Q: What chemical problem does this site pose?

A: The target, an archaeal GxxExxY protein, presents greasy side chains on strands and a helix, interspersed with lysines and polar loops. A minibinder must cover the grease while accommodating the charges. All structures and outcomes here are computed predictions, not measurements.

Q: What are the sequences?

Target: MWYSFDEIQEKIETVLNQFLTNENELLMIDSNELTISSKFSAYLALEFPEWDVDCEYIRDMTEVKRLKKDGTNVRIIPDIVIHHRLSNDNLMVIEVKKSPPYFLPDQEVKDDLVRLQKMTSDEKYNYHFGLFVLFYIKEKSGKSPILKFFQNSKVF

Starting binder: SQAVKDVEKVLRKLLELKEEYGPGVKLVFVPFLSEDDPSDWVFAYDEDGENIDIYELPKADGLLEILKEVAKKLGLVVVENEKGIFVVFPEFAN

Structure prediction before any mutation:
Amino acid sequence: MWYSFDEIQEKIETVLNQFLTNENELLMIDSNELTISSKFSAYLALEFPEWDVDCEYIRDMTEVKRLKKDGTNVRIIPDIVIHHRLSNDNLMVIEVKKSPPYFLPDQEVKDDLVRLQKMTSDEKYNYHFGLFVLFYIKEKSGKSPILKFFQNSKVF
Amino acid sequence: SQAVKDVEKVLRKLLELKEEYGPGVKLVFVPFLSEDDPSDWVFAYDEDGENIDIYELPKADGLLEILKEVAKKLGLVVVENEKGIFVVFPEFAN
Repeated sequence: MWYSFDEIQEKIETVLNQFLTNENELLMIDSNELTISSKFSAYLALEFPEWDVDCEYIRDMTEVKRLKKDGTNVRIIPDIVIHHRLSNDNLMVIEVKKSPPYFLPDQEVKDDLVRLQKMTSDEKYNYHFGLFVLFYIKEKSGKSPILKFFQNSKVF
Repeated sequence: SQAVKDVEKVLRKLLELKEEYGPGVKLVFVPFLSEDDPSDWVFAYDEDGENIDIYELPKADGLLEILKEVAKKLGLVVVENEKGIFVVFPEFAN
């Protein structure tokens, strides 16, 4: 069951509202990103019951730190994927981040954006949608997260 | 040109952010960009250094010159330093 971009945005908004309402304490105590991602994925699974929602889905590539001028050995472990296992039905890839305390862009944030762009445009992965989610933590945990959606133009 | 329109669209986001966050908001252009990527990324920060939004900017030749031209048109200042390229309101250009 495939969705329009508007439908995806609406579904993600529903998930975020539920997560932020019910799990704000995880953000307030500055839980690690895996804990946040794992709990967020549970709410995604409720909204996408016809899909498989998996955390830390490993791809057959080498370490990310080998993104040299050669660029051939890239390890990609997306935080969350929504797909059908054992198929090429790749609905959405999601990267989750906590808001960094630093003024300038974090290299990990830059890497996440590049990965989402590649995974939603590269024929190898062919994800229909991508999402970058940046959650606020501690005293700022009540703020709406930053969202950046990616849409694969080749599948529409 | 399309590059001028793309830059203006992004810089006008800073004008909008001023209304919610005050004049201390800023845009930071990503200093590391792959030649193969179709877009650059622009990060928005409040005065306290919190990331408040992220925008996509299609790549274009002469982007820095276009950025300076459009910023001047909109009453904004481009600041270049060892930390990167910033667009700020004039009272925060120092």

A: Each mutant carries replacements in the binder and is compared with the parent, the best design so far.

Q: What comes of E to Q at position 50 with I to T at position 54?

A: This mutant ranks worse and has no reliable pose. E50 forms a salt bridge with target K140, while I54 packs against target L113, F132 and I146. Losing either charge or hydrophobic bulk could be responsible.

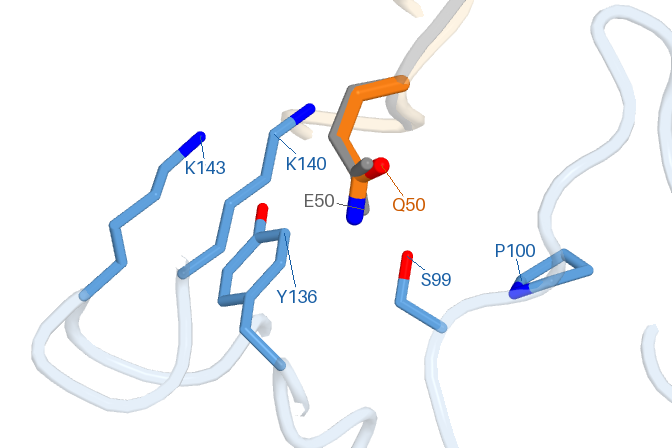
E to Q at position 50, overlaid on the parent's pose near target S99 and K140, with the old side chain gray, the new orange and target residues blue. Here and below, any dashes link polar atoms that lie close in one sampled model; the text goes by what most predictions agree on, which may be fewer bonds.

Q: And S to G at position 39?

A: The score is about level, so the parent stays. This loop serine only grazes target Q117 and glycine makes no steady contact, so little seems at stake.

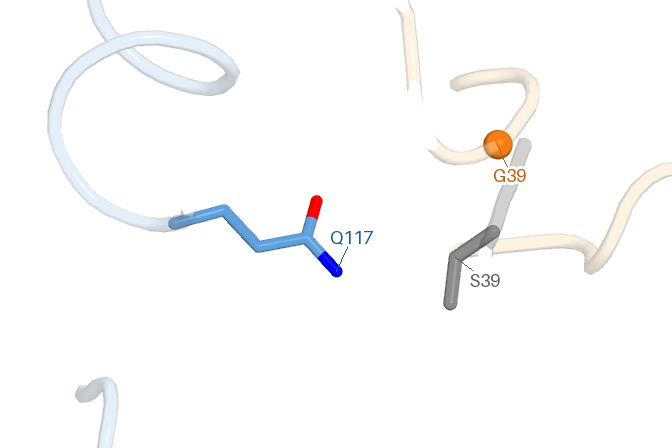
S to G at position 39, beside target Q117.

Q: What about N to I at position 51?

A: It comes out ahead in the prediction and becomes the parent. Isoleucine keeps this loop's backbone hydrogen bond to target Y136 and its packing on I146, and adds L134. A nonpolar side chain probably suits those greasy neighbours better than an amide.

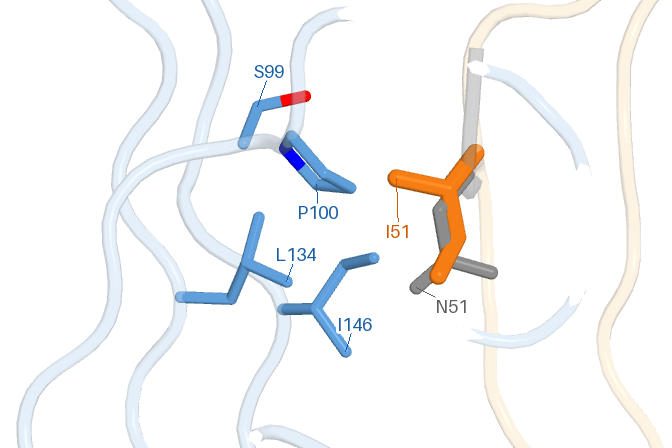
N to I at position 51, with target L134 and I146.

Q: D to S at position 37?

A: Predicted affinity is essentially unchanged, and aspartate stays. Serine gives up packing on target V114 and a salt bridge with K118, merely brushing Q117. That bridge appears dispensable in this parent.

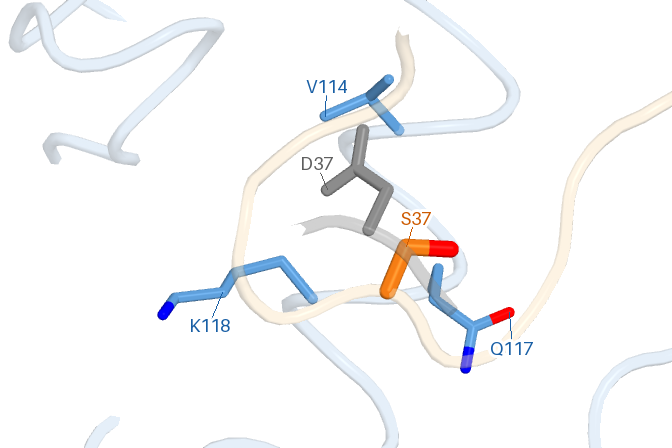
D to S at position 37, with target V114, Q117 and K118.

Q: How does I to V at position 54 fare?

A: It scores below the parent. From the binder's third strand, isoleucine reaches target L113 and F132, whereas valine, one carbon smaller, hardly reaches L113. The patch seems to need that extra length.

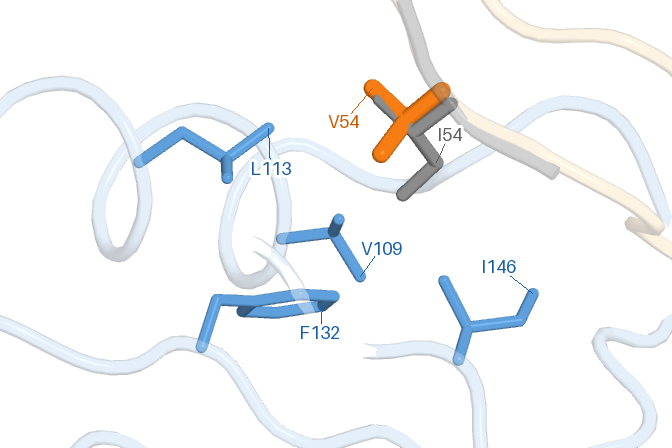
I to V at position 54, facing target L113 and F132.

Q: Take F to I at position 43 with E to N at position 56.

A: The pair ranks better, and both replacements carry forward. On the second strand, residue 43 keeps target V109 and trades K110 for D106. N56 packs on target V155, where glutamate only skimmed Q117 and K148. Binder W41 also gains a hydrogen bond to target Q117. Neither replacement can be credited alone.

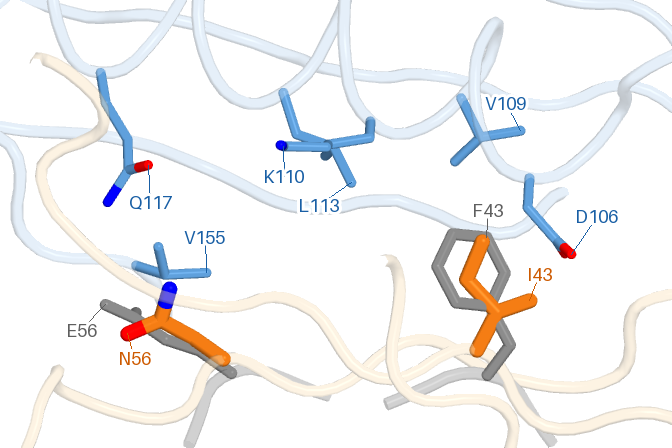
F to I at position 43 and E to N at position 56, with target D106, V109 and V155.

Q: D to Q at position 36, together with D to R at position 53?

A: This is expected to be a far weaker binder, with no dependable pose. D36 rests against target K68, and D53 pairs with target K148. Arginine facing that lysine suggests repulsion, though its effect is not isolated.

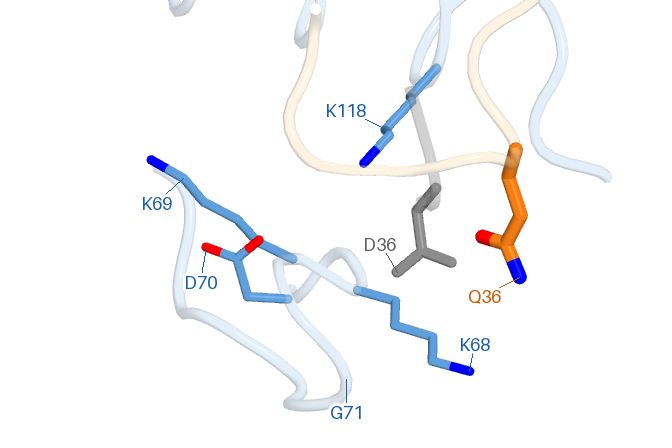
D to Q at position 36, overlaid on the parent's pose near target K68 and K118.

Q: What does I to M at position 52 do?

A: It ranks worse. Both side chains make only glancing contact with target Y136 and I146, and binder I51 and I54 actually gain packing. The contacts do not explain the drop.

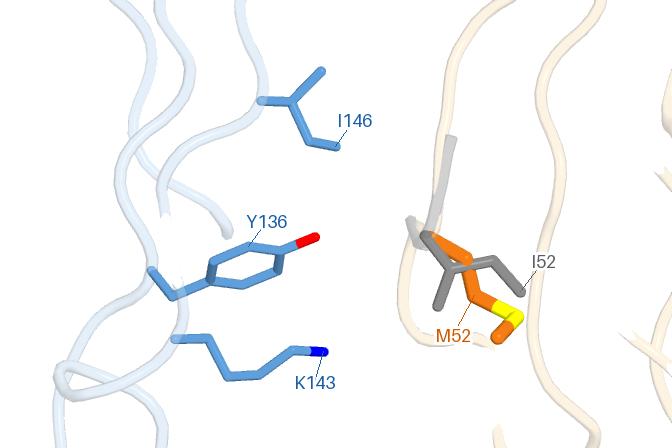
I to M at position 52, near target Y136, K143 and I146.

Q: And P to V at position 31?

A: The mutant scores above the parent and replaces it. Proline's backbone hydrogen bond to target K110 disappears, and valine has no steady contact. However, binder F32 now packs on target Q107 and K110, and binder P38 on target K118. The benefit may be indirect, through a resettling of the first strand and adjoining loop.

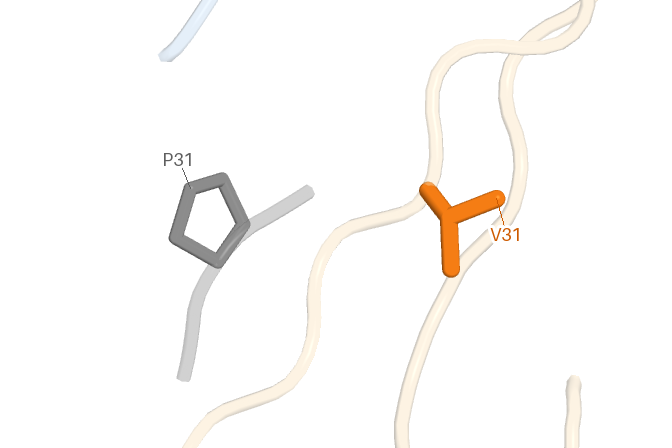
P to V at position 31, with the old binder overlaid on the new pose and no target residue close enough to draw.

Q: V to K at position 30, plus I to Q at position 51?

A: Predicted affinity is much lower. Residue 30 swaps packing on target P105 for a salt bridge with D106. Q51 retains the backbone bond to target Y136 but loses the one to S99, along with packing on P101, V109 and L134. The new bridge apparently cannot offset the combined losses.

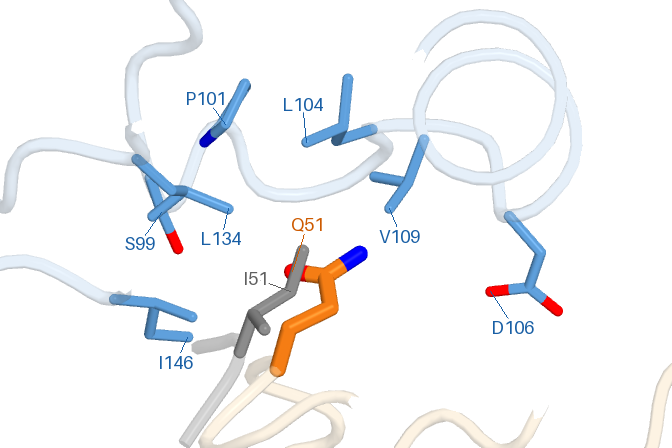
I to Q at position 51, with target P101, V109 and L134.

Q: E to K at position 69?

A: The ranking hardly moves, and the parent stands. Neither side chain on the binder's second helix steadily touches the target, which probably explains why charge reversal is tolerated.

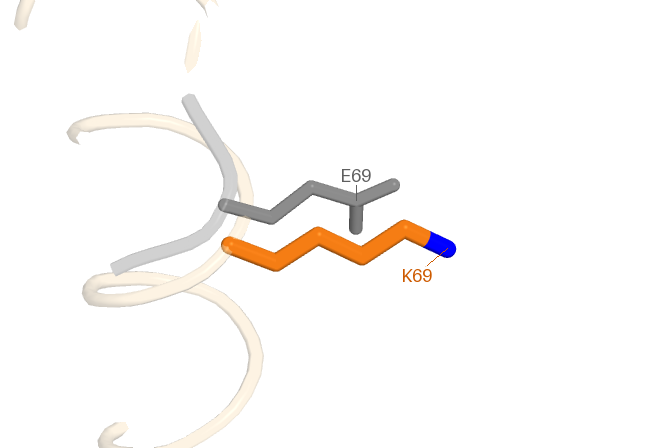
E to K at position 69, with no target residue near enough to draw.

Q: How about D to E at position 36 with N to Q at position 56?

A: They come out behind in the prediction. D36 lightly touches target K118, whereas E36 sits near the like charge of target D70. Q56 keeps target V155 and adds hydrogen bonds to the S153 and V155 backbone, but binder W41 loses its bond to target Q117. Repulsion or that loss may outweigh the gains.

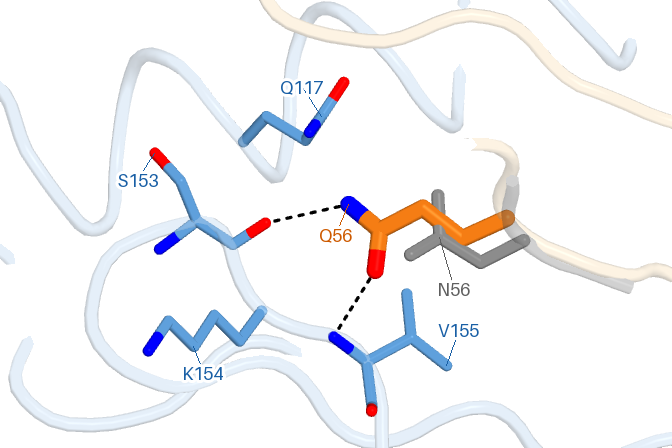
N to Q at position 56, with target S153 and V155.

Q: Y to E at position 45?

A: It scores far below the parent. This second-strand tyrosine packs on target P101 and L104 and hydrogen-bonds to the D106 backbone. Glutamate loses all that and brings negative charge near D106, a likely double penalty. Binder W41 also loses its hold on target Q117 and V155.

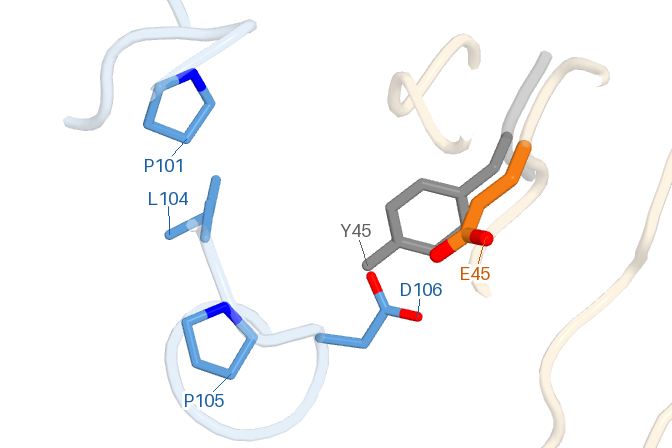
Y to E at position 45, with target P101, L104 and D106.

Q: What follows from F to I at position 32?

A: A weaker binder is expected. The ring spans target P105, Q107 and K110, while isoleucine touches D106 and K110, and binder Y45 shifts its contacts. The broad ring plausibly fits this surface better.

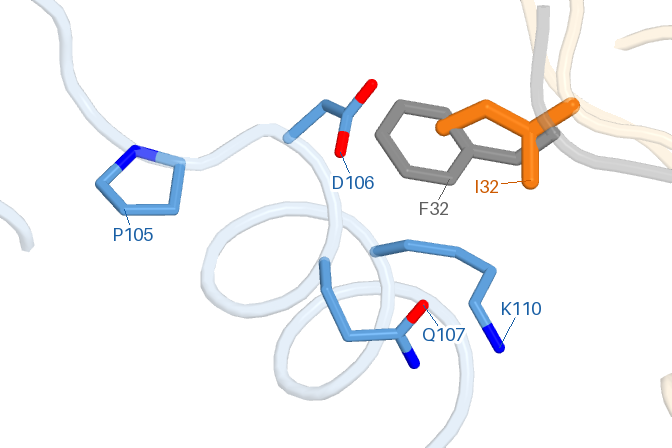
F to I at position 32, with target P105, Q107 and K110.

Q: E to K at position 50 and I to N at position 51?

A: This mutant ranks far worse, and its pose is uncertain. E50 hydrogen-bonds to target S99 and lies against P100 and K140, where lysine could be repelled. Asparagine also undoes the earlier gain at 51, so both may contribute.

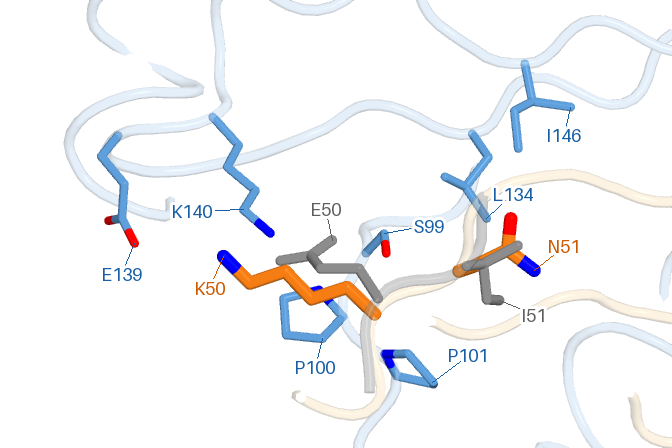
E to K at position 50 and I to N at position 51, overlaid on the parent's pose near target S99, L134 and K140.

Q: D to Y at position 37 with D to W at position 48?

A: The pair falls far behind in the prediction. In this parent, D37 and D48 form salt bridges with target K110 and K140, respectively. Y37 still packs on target V114 and hydrogen-bonds to Q107 and K110, but W48 only grazes target P101 and Y102. Losing both bridges may be the cost, though added bulk could also matter.

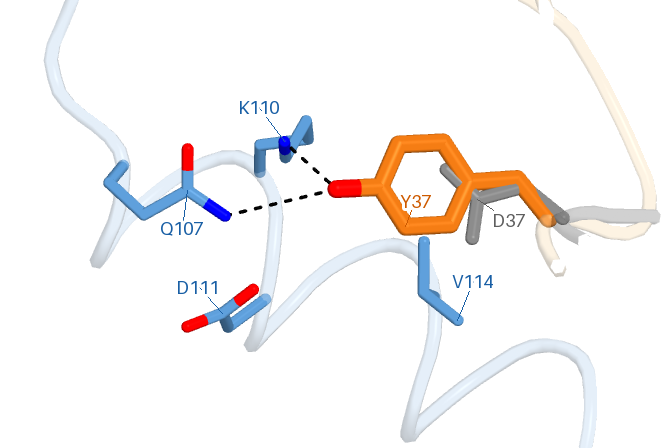
D to Y at position 37, with target Q107, K110 and V114.

Q: Which design is best overall?

A: The one with N to I at position 51, F to I at position 43, E to N at position 56 and P to V at position 31. It ranks far better than the start, with a confidently predicted interface.

Final binder: SQAVKDVEKVLRKLLELKEEYGPGVKLVFVVFLSEDDPSDWVIAYDEDGEIIDIYNLPKADGLLEILKEVAKKLGLVVVENEKGIFVVFPEFAN

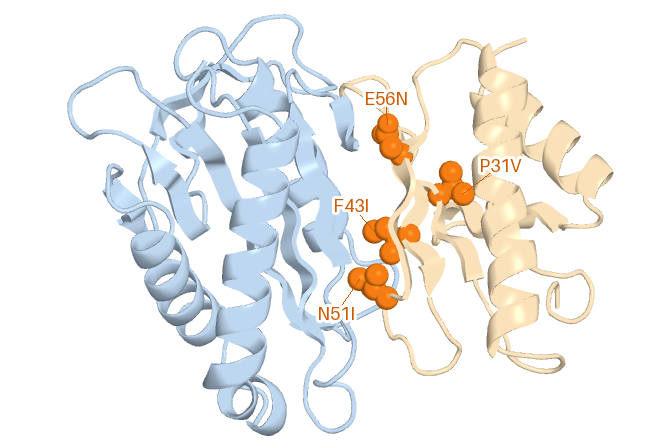
The final complex, with the target pale blue, the binder pale orange and changed side chains as orange spheres.

Q: What does this target want from a binder?

A: The predictions favor a nonpolar centre: binder I51 against target P101, V109 and L134, and binder I54 against target L113 and F132. Rings flank it, with binder F32 on target P105 and K110, and binder Y45 on target P101 and L104. Binder W41, never varied, covers target L113, Q117 and F150. V31 seems to help indirectly, while I43 and N56 are supported only as a pair.

Around the edge, the favored design sets binder D46, D48 and E50 by target K140, binder D53 by target K148, and binder D37 by target K110, though these acids' individual worth is unproven. The predictions argue against shortening 54, making 51 polar, methionine at 52, and losing the rings at 32 or 45. Placing like charges together also looks unfavorable, even if it never occurs as the only change in chemistry.